The target is a DUF523 domain-containing protein from Bacillota.

Target sequence: MILVSACLLGDNCKYNGGNNYTKEIARLKRDIVLPVCPEELGGLLTPRLPAQFDRADGEALLDGRCKVWDAKGNDVTQNFLSGAAKALAMAQRRGVHTAILKERSPSCGVSSVYITERGTAPVVGMGVTAALLKKNGIKVLSDEKLHQWLPLIERDL

Starting minibinder sequence: MSESSLRPSVRGEQIGPRSYIFILNNVKAEDAANAIKEIMKKDQFKEIEYLTGAEVDEDLSAFLFARKSSSGFDASEVAKEFYEELEKFIEERQ

In silico complex, binder last:
């Protein structure tokens, strides 16, 4: 069972109501895929305002050291934390050991995220759901590294 | 399902220097939330901040905690005590 950011499978759960459909990921058998949008799990609507960490990243958010704010200045930290916690619980119940996540998402970013302190440039860091999954022994894979990991996943199947 | 997968259980994990998550399986989510509320009243846990709790399913819930940022205290010992209180709660309900 593989957890996958739902937008990569063509689910219209991006903040703007779009998706990030990725053909190679969407070809995975649906009976081994657990699609998740942590922001919707956490109670955010689609469409919704874009959100960013004020500083640091998802590891700091899990530790209570920063917050997530939407574009109107609403504190959406609780929604992001709740969505991450739900995603982990679902993953563990379903025996998930690997997650394929959307890069630079404040929930799902594997190696980079955006923070308000840096404006439009991404910083090194993890989304809150990605960080929580990794801390609990789940291997997290970036959608942008598809060519590196997809052959290995297919070989292991 | 196996017999062990149907039994009430708690799983805990450290997820940061000051933070922990506890996941309760096969425990009515309302009962888990009430147990957390009662455990948090105890003096030994006054330095723990409840960050979030989520009902994932009727029998599946997750709770995220951190030690208050003003404390220089080792969180691992407090988290072990908190885990033991959750295990007692689960055992009393079987």

All structures and effects described here are predictions from a model, and none has been tested by experiment.

The first mutant carries two swaps in the binder, R11S on strand 1 and E55Q on strand 3. R11 only grazes target Q92, as E55 does target K86. Predicted binding is essentially unchanged, so the starting design remains the parent, the best design so far, on which each mutant is built. S11 has no steady contact and Q55 still grazes K86, suggesting that neither charge matters much here.

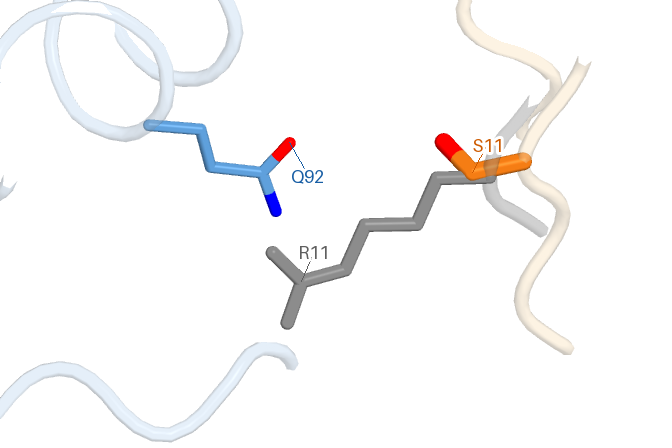
R11S beside target Q92, with the old side chain in gray, the new one in orange and the target in blue. Dashes in these pictures mark polar contacts in a single prediction; the text goes by what most predictions agree on, which may be fewer bonds.

Next, Q14N is paired with R18E. Q14 has no steady target contact, while the loop residue R18 lies against target D63, forming a salt bridge and hydrogen bonds. Predicted affinity falls sharply, and no reliable bound pose emerges. Placing a carboxylate beside D63 probably turns attraction into repulsion, though the two swaps are not tested separately.

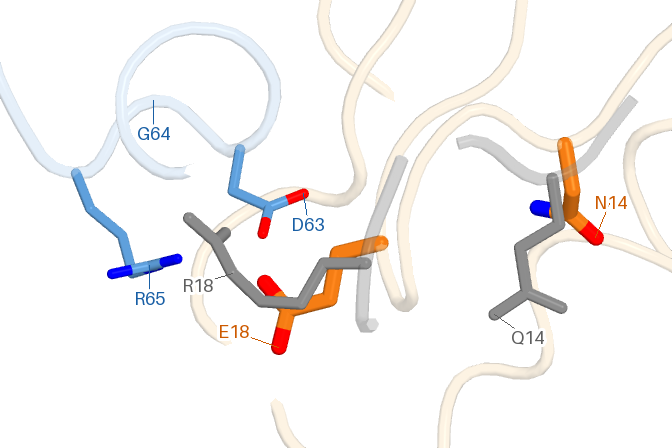
R18E and Q14N, with target D63, G64 and R65.

A54V enlarges a strand 3 alanine that rests on target K86. This mutant is a better predicted binder and becomes the parent. V54 touches target S82 and A85 as well as K86, and binder T52 gains a hydrogen bond to S82, although binder A62 loosens against A85. Valine suits a strand, and its extra methyl groups likely cover more of the target helix.

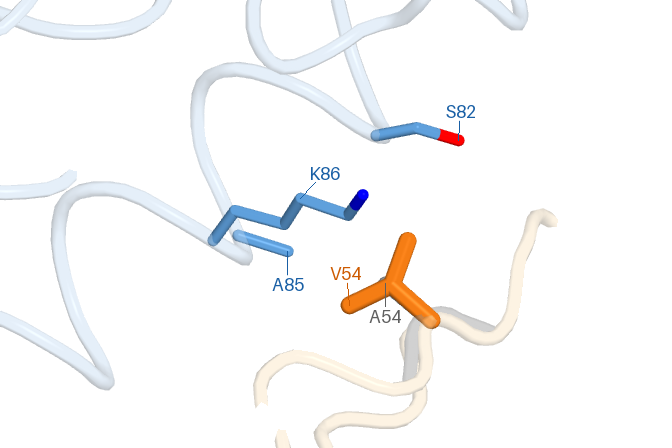
A54V, with target S82, A85 and K86.

I15L and L64A come together. On strand 1, I15 nestles against target L62, L132 and K135; on strand 4, L64 brushes target L62, L81 and A85. The pair is predicted to be strongly deleterious and is dropped. The binder can no longer be placed with confidence. Altered branching at 15, lost hydrophobic bulk at 64, or both could be responsible.

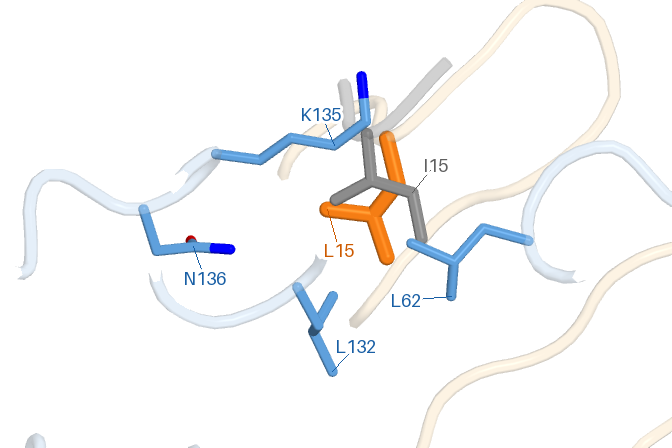
I15L, with target L62, L132, K135 and N136.

V56I adds one carbon to a strand 3 valine lying against target K86 and A89. Predicted binding is greatly reduced, so valine stays. There is no dependable pose to inspect, but the space against the helix may be too tight for isoleucine.

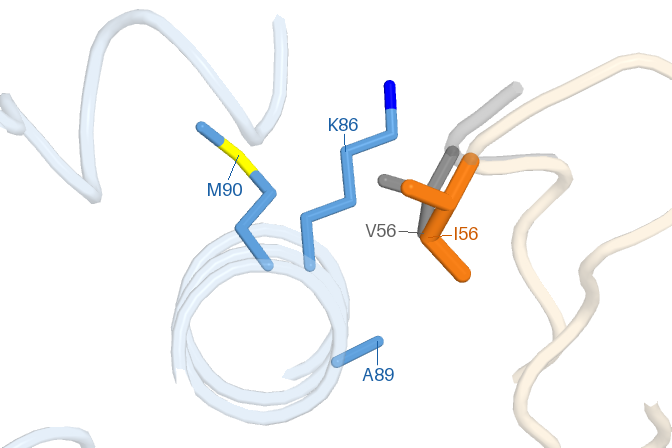
V56I, with target K86, A89 and M90.

On strand 4, A62G removes a methyl group that only skims target A85. The mutant is a much poorer predicted binder than the parent. G62 makes no steady contact, and binder I23 loses its packing against target L88. These small losses hardly explain so large an effect; glycine's flexibility may also destabilize the strand.

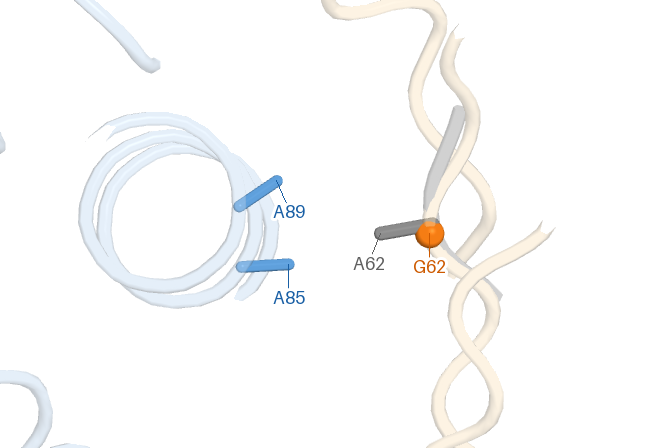
A62G, with target A85 and A89.

D59L replaces a loop aspartate that forms a salt bridge with target R93. Predicted affinity falls steeply, and the parent is kept. No convincing complex is found. Leucine cannot pair with arginine's charge, and it may also support the loop's shape less well than aspartate.

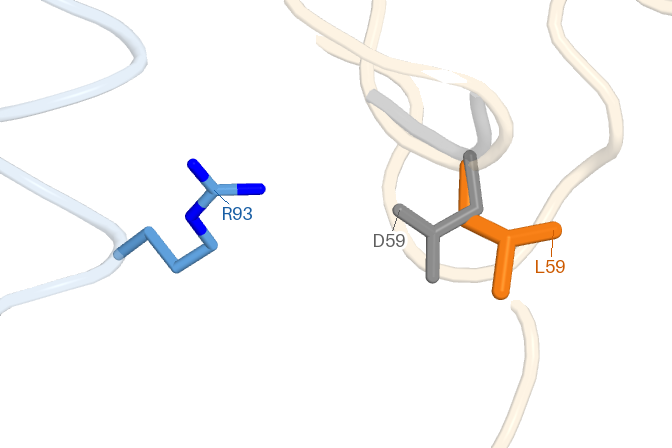
D59L, with target R93.

The next mutant combines E13R and L60N. E13, on strand 1, touches target N136, while L60, on strand 4, leans on target A89 and R93. Predicted binding is reduced, and neither swap is retained. R13 hydrogen-bonds to N136 and N60 to R93, but the packing of position 60 on A89 disappears, as do the bonds from binder N25 and D59 to R93. The new hydrogen bonds apparently fail to repay these losses, although neither swap can be blamed alone.

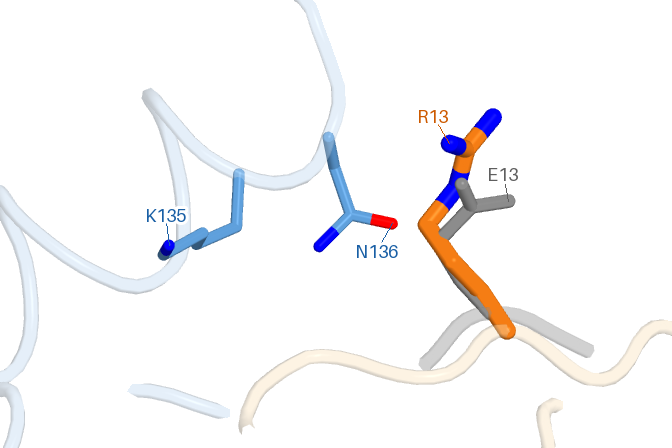
E13R, with target K135 and N136.

I15M changes only the isoleucine that sits against target L62, L132 and K135. The swap is predicted to be deleterious, so I15 remains. Methionine reaches L62 and L132 but not K135; binder S19 also loses a backbone hydrogen bond to target D63, and binder I21 loses its hold on L132. Together with the earlier mutant containing leucine here, this suggests a preference for isoleucine's compact, beta-branched shape.

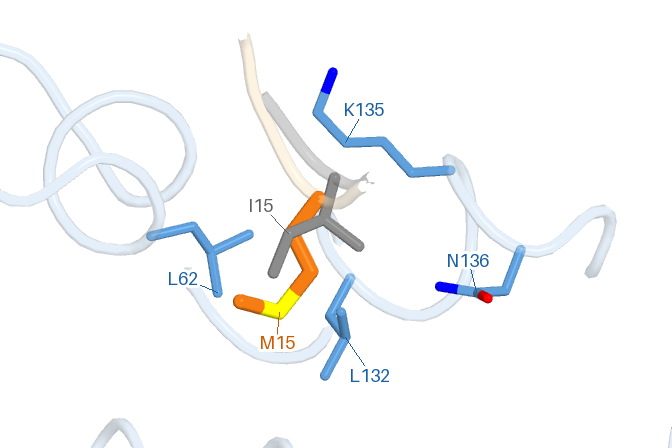
I15M, with target L62, L132, K135 and N136.

T52V exchanges a hydroxyl for a methyl on strand 3, where threonine touches target L81 and hydrogen-bonds to target S82. Predicted affinity rises, and V52 joins V54 in the parent. The valine packs against both L81 and S82. A nonpolar group of similar shape seems worth more here than the hydrogen bond, perhaps because burying a hydroxyl means stripping away its water.

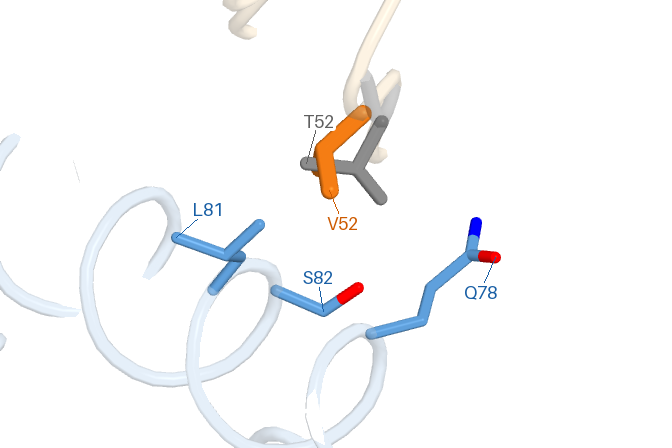
T52V, with target Q78, L81 and S82.

V52Y then puts an aromatic ring at that contact with target L81 and S82. The result is a far poorer predicted binder, and valine is kept. Tyrosine touches target Q78 and L81 but leaves S82, probably because it is too large to settle where threonine and valine fit.

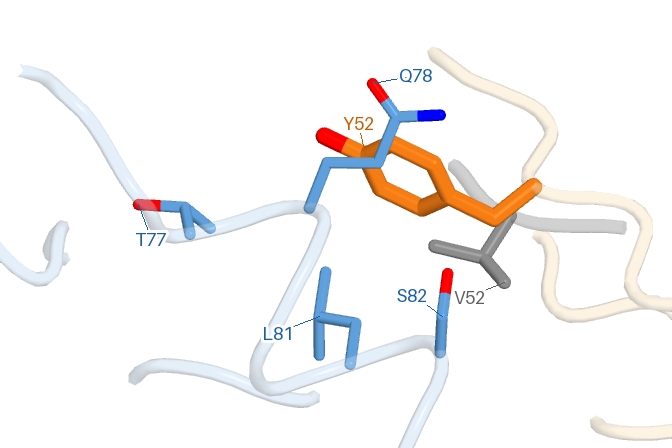
V52Y, with target T77, Q78, L81 and S82.

K28R alters a loop lysine with no lasting target contact. The swap is predicted to be neutral and is not carried forward. Arginine finds no steady partner either, as might be expected when the same charge is kept away from the interface.

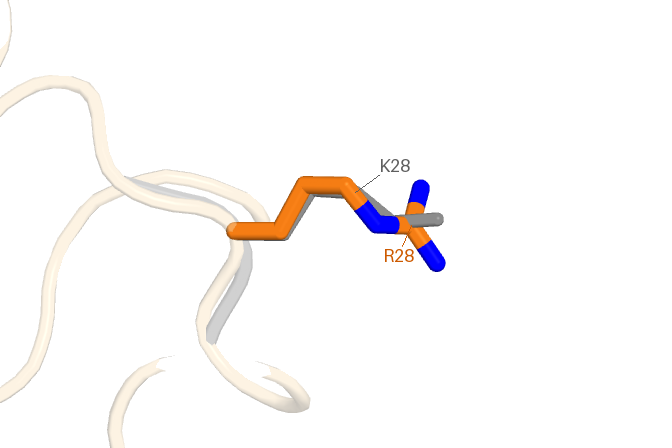
K28R, with no target residue close enough to be drawn.

On strand 2, I21F replaces an isoleucine seated against target A85, L88 and L132. Predicted binding is sharply reduced, leaving the parent in place. Phenylalanine touches the same residues and binder I23 gains contact with target Q92, but binder N25 loses its hydrogen bond to target R93 and binder V56 its packing on target M90. The ring may shift the sheet enough to disturb contacts elsewhere.

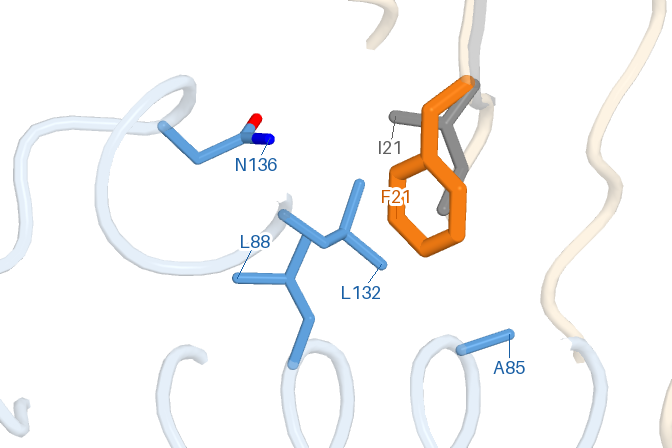
I21F, with target A85, L88, L132 and N136.

N25E puts a charge on strand 2, where asparagine hydrogen-bonds to target R93. The swap is predicted to be beneficial and enters the parent. E25 forms a salt bridge with R93, while binder R11 and Y50 gain hydrogen bonds to target Q92 and the target L62 backbone, respectively. Binder S19 gives up its own bond to that backbone, and binder E13 leaves target N136. Charge pairing is a plausible cause, though these rearrangements may contribute.

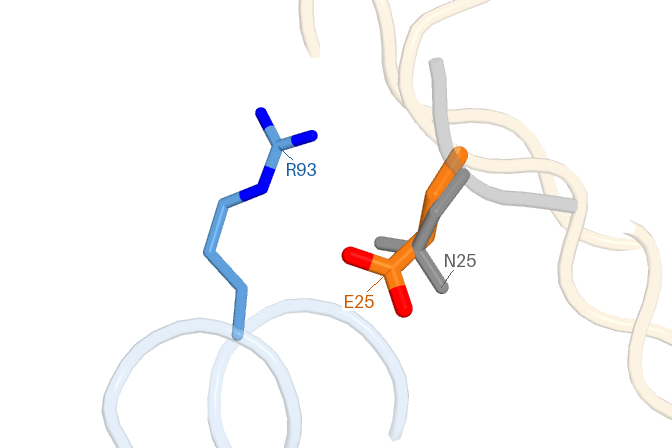
N25E, with target R93.

L51A and D57E both lie on strand 3, where L51 has only glancing contact with target Q78, and D57 with target R93. Predicted binding is improved, and both swaps are carried forward. A51 still only grazes Q78, whereas E57 forms salt bridges with target R93 and R94. Glutamate's longer reach may help, but this pair alone cannot assign the credit.

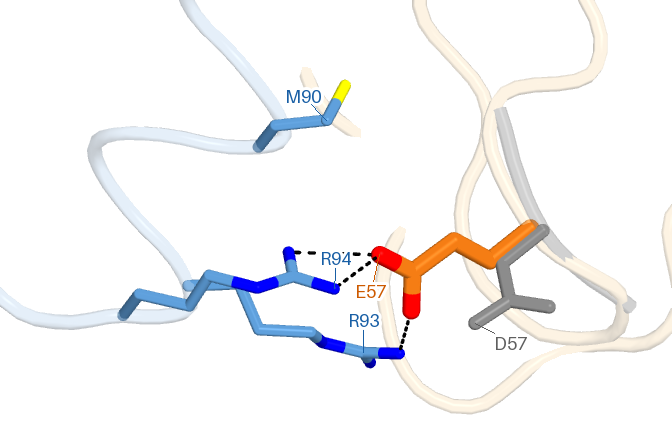
D57E, with target M90, R93 and R94.

A51L restores leucine in place of the alanine that skims target Q78, leaving E57 intact. Predicted affinity falls, so A51 stays. Leucine also hardly touches Q78; elsewhere, binder I21 gains packing on target L132 and binder I15 loses a backbone hydrogen bond to target K135. Alanine therefore seems to contribute to the preceding gain, although its direct contacts do not explain why.

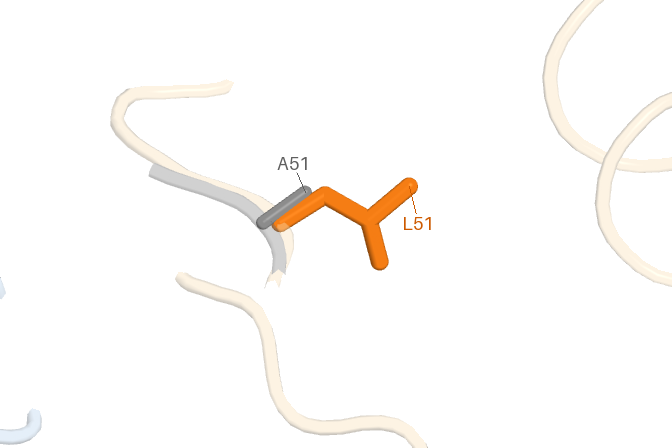
A51L, with no target residue near enough to be shown.

The best design overall carries N25E, L51A, T52V, A54V and D57E. It is a far better predicted binder than the starting design, and its interface is modelled with confidence.

Final sequence: MSESSLRPSVRGEQIGPRSYIFILENVKAEDAANAIKEIMKKDQFKEIEYAVGVEVEEDLSAFLFARKSSSGFDASEVAKEFYEELEKFIEERQ

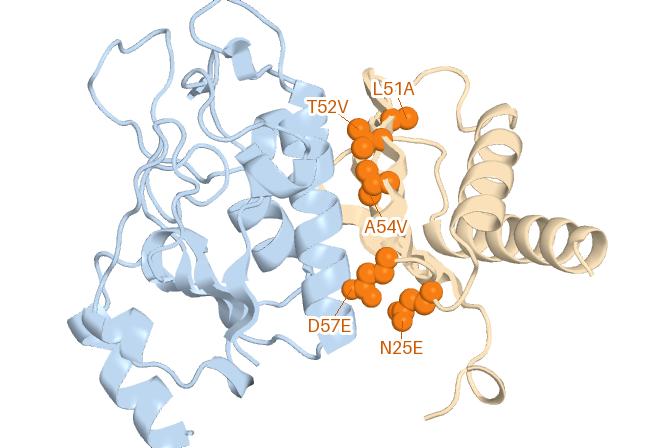
The whole final complex, with the target in pale blue, the binder in pale orange and the side chains that differ from the start as orange spheres.

Against this target, the predictions favor a sheet that lays closely fitted nonpolar side chains on the target's helices. Valines at binder positions 52, 54 and 56 cover the stretch from target Q78 to M90. Isoleucine is favored at 15, against target L62, L132 and K135, and at 21, against target L88. Binder I23, Y50, L60 and L64 extend this packing, and alanine is preferred to leucine at 51 and to glycine at 62.

Around that core, the predictions favor complementary charge: binder R18 near target D63, and binder E57 and D59 facing the basic patch of target R93 and R94. Glutamate is also favored at 25, although its salt bridge does not persist in the final model. The changes to avoid are extra bulk at 21, 52 or 56, methionine at 15, loss of the acid at 59 and, on the less certain evidence of paired swaps, an acid at 18, a polar residue at 60 or a shortened side chain at 64.